# Mutating a nanobody against ribonuclease HII

The target is bacterial ribonuclease HII: MAPKLRIVLDGSQERDRDPCACFAGIDEVGRGPLAGPVTVAAVVLDRQNIPQGLCDSKLLPAARREELFAQIMATAEVGIACAGPDEIDRLNIRGATLKAMRRALAALPCIPDHALIDGRDVPPGLTIRADAVVKGDSAYACIAAASIVAKVIRDRAMRFAALHYPEYGFDHNVGYPTQGHLLALDRFGPCPIHRMSFAPLRSWLMKGEEDRLLI

The starting nanobody, numbered sequentially along its chain: QVQLQESGGGLVQAGGSLRLSCAASGRIDSSYAMGWFRQAPGKEREFVATVSGRGDYTVYADFVKGRFTLSRDNAKNMVYLQMNSLKPEDTAVYYCGASDPDGLFANADDYDYWGQGTQVTVSS

Every structure and change in binding described here is a computed prediction, not a measurement.

## Round 1: Y57G and Y113R

Q: Is the Y57G/Y113R variant predicted to be the better binder?

A: No, predicted worse, so the starting design remains the baseline. In the binder's CDR2, Y57 lies against target P177, T178, Q179 and L182 and hydrogen-bonds to the Q179 backbone. Glycine only grazes L182. In CDR3, Y113 rests on target R120, where arginine puts like charges together. Lost packing and repulsion could both contribute.

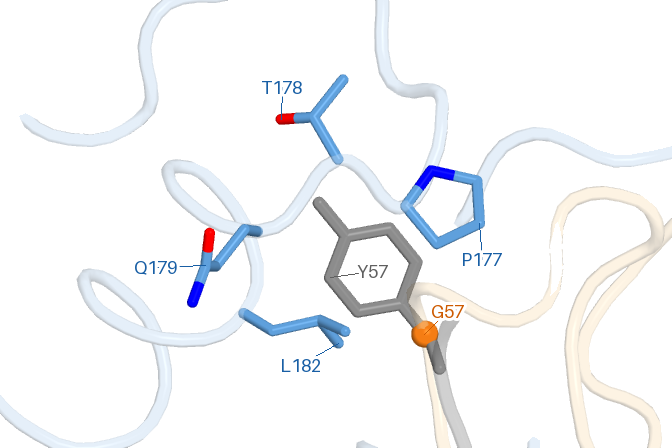
Y57G near target P177, T178, Q179 and L182, with the old side chain in gray, the new residue in orange and the target in blue. Dashes in these pictures mark polar contacts in a single prediction; the description keeps to bonds found in a majority of the models.

## Round 2: S99D and L104S

Q: With S99D and L104S, is the binder predicted to become less sticky?

A: Yes, far less sticky, and the model cannot place it reliably. In CDR3, S99 has no steady target contact, but L104 nestles against target P177 and P200 and forms a backbone-to-backbone hydrogen bond with A199. Small, polar serine probably covers those proline rings poorly, though the added charge at 99 may also matter.

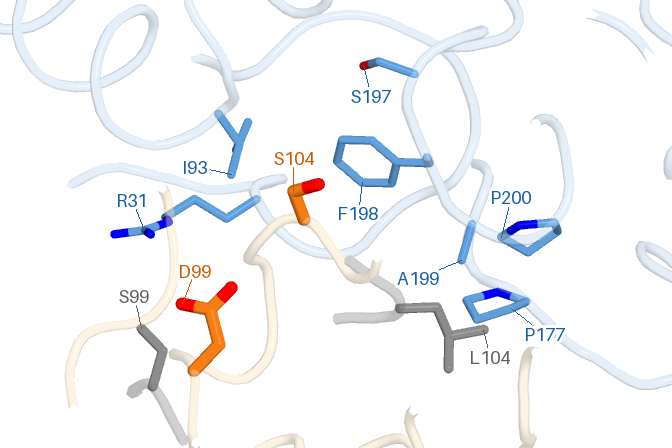
L104S and S99D laid onto the baseline pose, near target P177, F198, A199 and P200.

## Round 3: D110F and D112Y

Q: How does D110F/D112Y stack up against the baseline on predicted binding?

A: Far behind it, with no dependable pose. The binder's D110 touches target N92 and I93 and hydrogen-bonds to the backbone of I93 and R94. Its CDR3 neighbor D112 forms salt bridges with target R94 and R120. Bulky, uncharged rings seem a poor replacement for carboxylates beside these arginines.

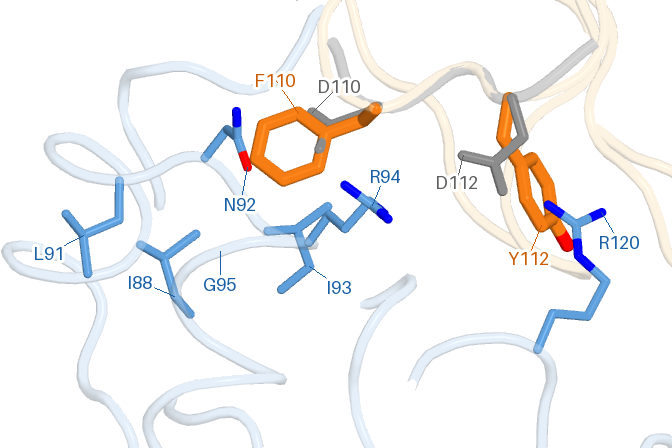
D110F and D112Y laid onto the baseline pose, near target N92, I93, R94 and R120.

## Round 4: L104R and Y113F

Q: Is the target expected to be bound less tightly after L104R and Y113F?

A: Yes, far less tightly, and the binder's position becomes uncertain. Phenylalanine keeps the ring that Y113 lays against target R120. Arginine at binder position 104 is the more drastic change, putting a charge where leucine meets the target's nonpolar prolines. It is the likelier cause, though the pair cannot be separated.

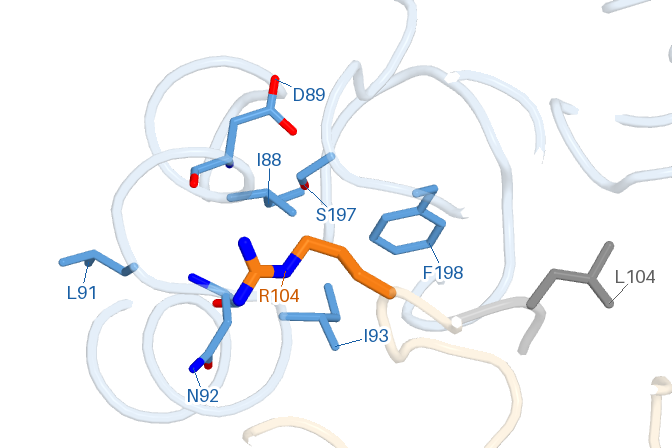
L104R laid onto the baseline pose, with target N92, I93, S197 and F198.

## Round 5: Y57H and D110W

Q: In the model, do Y57H and D110W tighten or loosen the complex?

A: They loosen it greatly, leaving no convincing pose. Histidine offers the target's P177 to L182 patch a smaller, more polar ring than tyrosine. Tryptophan removes the binder carboxylate beside the backbone of target I93 and R94, and may be too large for that spot.

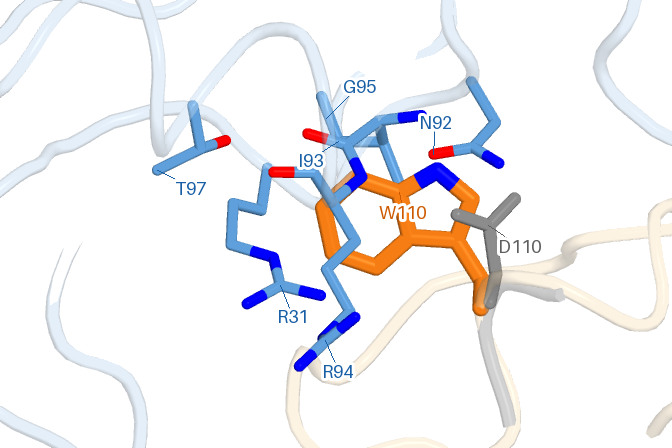
D110W laid onto the baseline pose, near target N92, I93 and R94.

## Round 6: L104G and F105Y

Q: Is L104G/F105Y predicted to be the better binder?

A: No, predicted far worse, with no settled placement. Glycine removes the binder side chain covering target P177 and P200 and could make CDR3 floppier. Next door, F105 sits against target I93 and F198, and tyrosine keeps its ring while adding a hydroxyl. Losing the leucine looks like the larger disturbance.

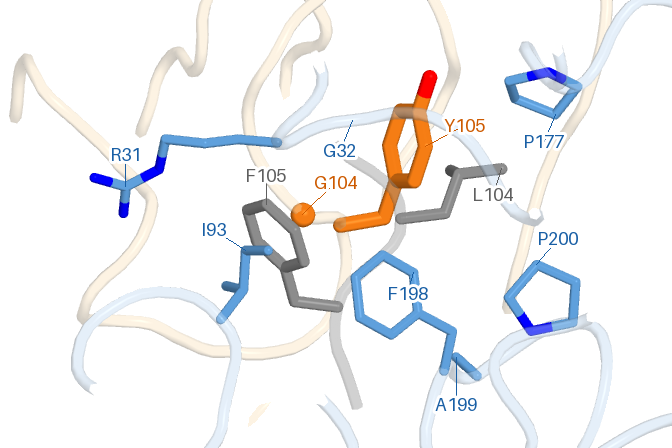
F105Y and L104G near target I93, P177, F198 and P200.

## Round 7: V59F and D112S

Q: Do V59F and D112S make the binder less sticky in the model?

A: Yes, far less sticky. In CDR2, F59 keeps valine's contacts with target A199 and P200 and reaches S203, but binder F47 loses A199 and Y57 loses Q179. S112 gives up the salt bridges to target R94 and R120. Binder Y32 and D100 pick up R120, and N107 hydrogen-bonds to target R202, apparently without making up the loss. The larger ring may be displacing its neighbors.

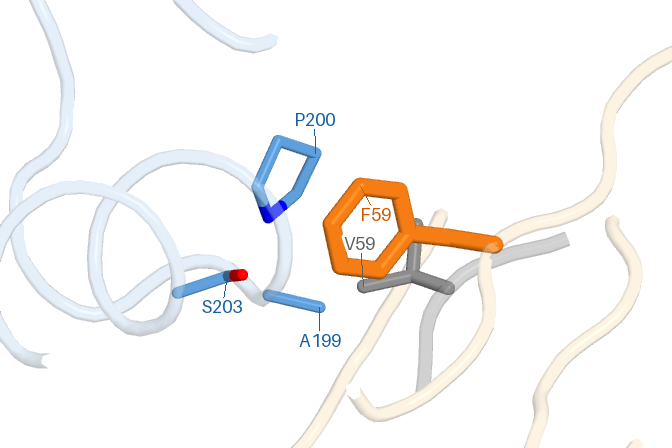
V59F beside target A199, P200 and S203.

## Round 8: Y57F and F105Y

Q: How does Y57F/F105Y compare with the baseline on predicted binding?

A: Far ahead of it, and this becomes the new baseline. The binder's F57 still covers target P177, T178, Q179 and L182, without the hydrogen bond to Q179. Y105 meets target I93 and F198 just as phenylalanine does. The ring at 57 thus seems to matter more than its hydroxyl, but these contacts do not explain so large a gain, and neither mutation can take sole credit.

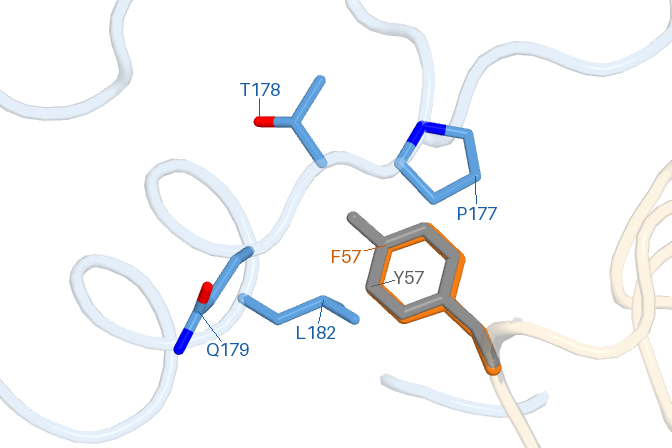
Y57F against target P177, T178, Q179 and L182.

## Round 9: N107I and D110W

Q: Will the target be bound less tightly in the model after N107I and D110W?

A: Yes, far less tightly, with no trustworthy pose. In CDR3, N107 only brushes target N92, so isoleucine has little direct contact to disrupt. D110 hydrogen-bonds to the target backbone at I93 and R94. Every aromatic replacement there has accompanied a large loss, suggesting a need for a compact hydrogen-bond acceptor.

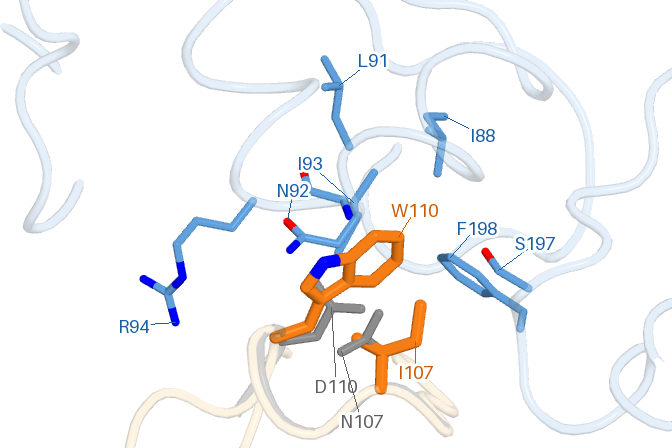
D110W and N107I laid onto the baseline pose, near target N92, I93 and R94.

## Round 10: L104I and Y113R

Q: Do L104I and Y113R tighten or loosen the modelled complex?

A: They loosen it sharply, and the pose is unresolved. Isoleucine is as greasy as leucine but branches nearer the backbone, which could spoil the binder's fit against target P177 and P200. Arginine at 113 again brings a positive charge to the position facing target R120.

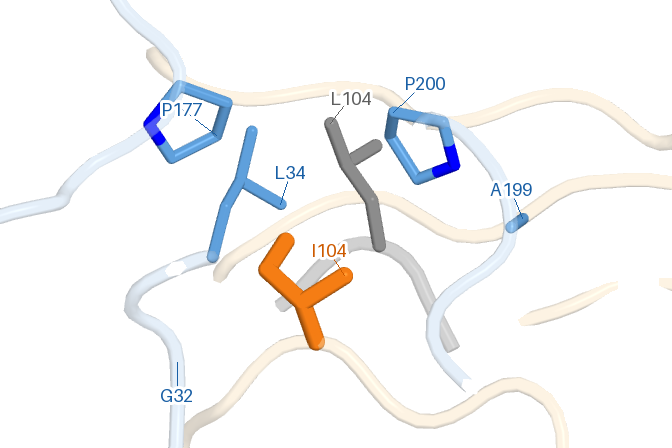
L104I near target P177, A199 and P200.

## Round 11: L104Y and D109N

Q: Is L104Y/D109N predicted to be the better binder?

A: No, predicted far worse, and it cannot be placed with confidence. The hydrogen bond from binder D109 to target R94 involves backbone, so asparagine could in principle keep it, though a negative charge near that arginine is lost. Tyrosine may be too bulky for leucine's place by the target prolines.

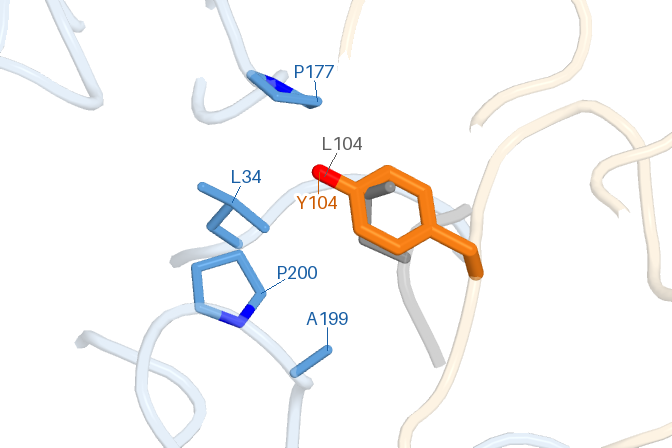
L104Y laid onto the baseline pose, near target L34, P177, A199 and P200.

## Round 12: A33G and Y105F

Q: With A33G and Y105F, is the binder predicted to become less sticky?

A: No, it becomes stickier, and both mutations enter the baseline. Binder position 33, in CDR1, makes no steady target contact before or after, while the restored F105 keeps target I93 and F198. In the framework, K65 gains a salt bridge with target E210, and D62 meets M206, although it also nears E210's like charge. Binder F47 loses target R202. A subtle reseating may explain the gain, but which mutation drives it is unclear.

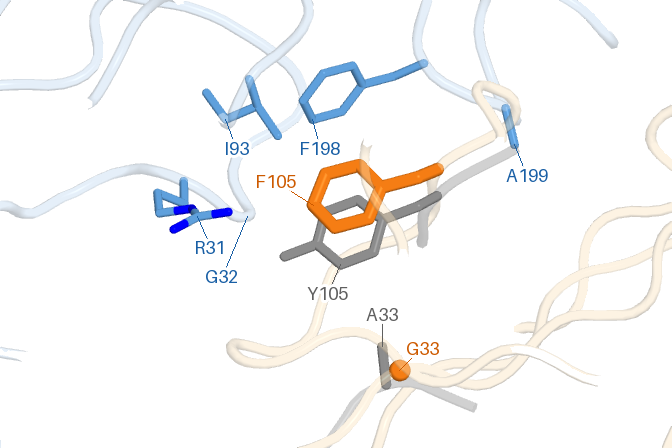
Y105F and A33G, with target R31, I93, F198 and A199.

## Round 13: Y111F and D112N

Q: How does Y111F/D112N stack up against the baseline on predicted binding?

A: Far behind it, without a reliable pose. The binder's Y111 only skims target R94, whereas D112 forms a salt bridge with it. Asparagine keeps roughly aspartate's shape but drops its charge. That points to charge as the useful feature, although Y111's hydroxyl could matter too.

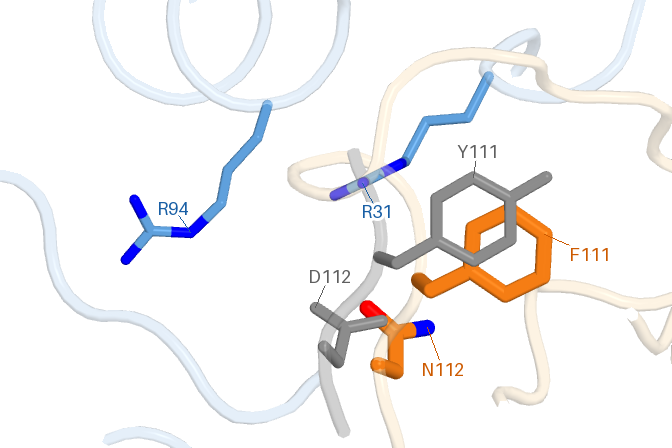
D112N and Y111F near target R31 and R94.

## Round 14: F105Y and Y111G

Q: Is the target expected to be bound less tightly after F105Y and Y111G?

A: Yes, far less tightly, and the binder shifts. G111 makes a backbone hydrogen bond with target R94, but Y105 loses hold of I93 and F198. Binder F57 slides from target Q179 and L182 to Y176, V59 trades A199 for P177, and D29 pairs with target K135. Since tyrosine at 105 is tolerated in round 8, a plausible reading is that Y111's ring supports CDR3's shape.

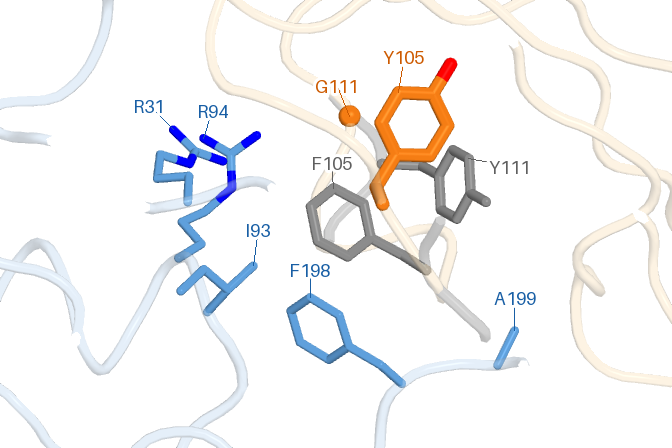
F105Y and Y111G, with target I93, R94 and F198.

## Round 15: A106W and Y111W

Q: In the model, do A106W and Y111W tighten or loosen the complex?

A: They loosen it greatly, and no clear pose emerges. The binder's A106 tucks against helical target residues A199 and R202, probably leaving little room for tryptophan. Enlarging Y111 might also disturb CDR3.

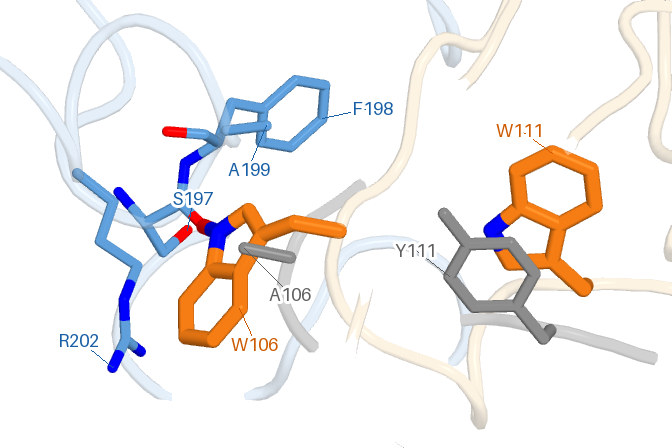
A106W and Y111W, with target S197, F198, A199 and R202.

## Round 16: D100S and L104I

Q: Is D100S/L104I predicted to be the better binder?

A: No, predicted far worse, with an uncertain placement. In this baseline, binder D100 forms a salt bridge with target R120, which serine cannot make. Isoleucine at 104 again accompanies a large loss, consistent with the target prolines favoring leucine's particular shape.

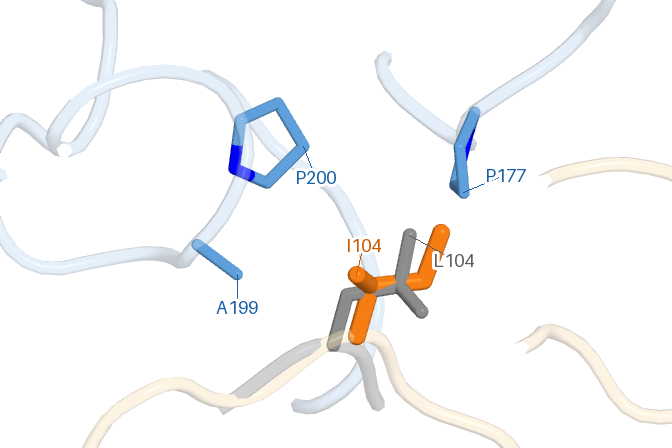
L104I beside target P177, A199 and P200.

## Round 17: A106S and D112S

Q: Do A106S and D112S make the binder less sticky in the model?

A: Yes, less sticky. The binder's S106 keeps target A199 and adds a hydrogen bond to the S197 backbone, but loses R202. S112 gives up the salt bridge with target R94, and binder D109 loses its hydrogen bond to the same arginine. The new bond seems too little to repay those losses.

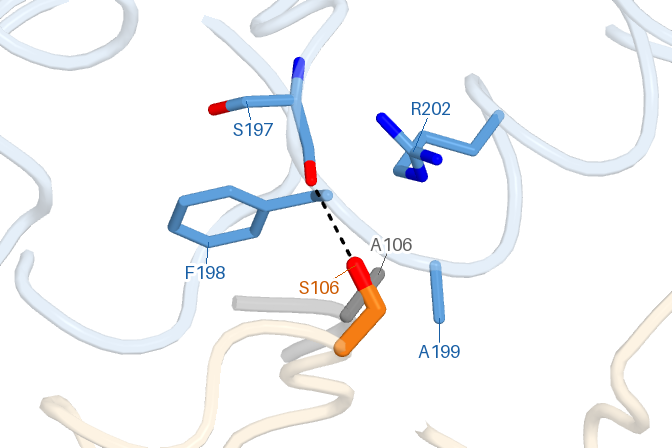
A106S near target S197, F198, A199 and R202.

## What this target wants

The best design comes from round 12. It differs from the start by A33G and Y57F and is predicted to bind far better, with a confidently modelled interface.

Its sequence is: QVQLQESGGGLVQAGGSLRLSCAASGRIDSSYGMGWFRQAPGKEREFVATVSGRGDFTVYADFVKGRFTLSRDNAKNMVYLQMNSLKPEDTAVYYCGASDPDGLFANADDYDYWGQGTQVTVSS

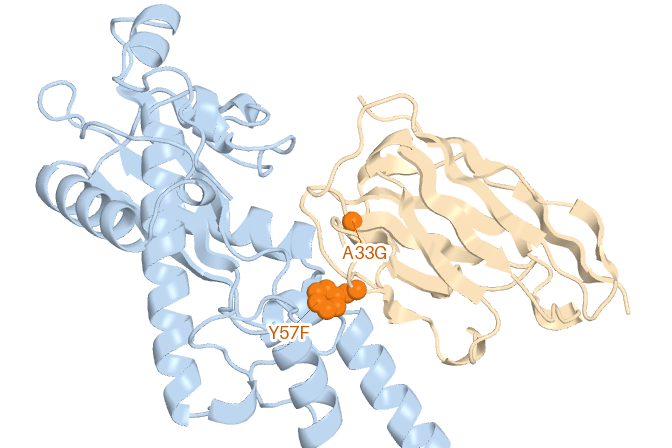
The final complex, with the target in pale blue, the binder in pale orange and the changed positions as orange spheres.

Mutations were tested in pairs, so preferences at single positions are inferences.

The predictions favor closely fitted nonpolar side chains on the binder: phenylalanine at 57 over target P177 to L182, valine at 59 by A199 and P200, and leucine at 104 against P177 and P200. They also favor an aromatic ring at 105 against target I93 and F198, and a small residue at 106, preferably alanine.

Around the target's arginines, they favor binder aspartates: D100 for R120, D112 for R94, and D110 for the I93 and R94 backbone. D109, Y111 and Y113 are worth keeping, as is the framework salt bridge from K65 to target E210.

The predictions discourage replacing the binder's L104, even with isoleucine, adding bulk at 59, 106 or 110, neutralizing those aspartates, or placing a positive charge opposite target R120.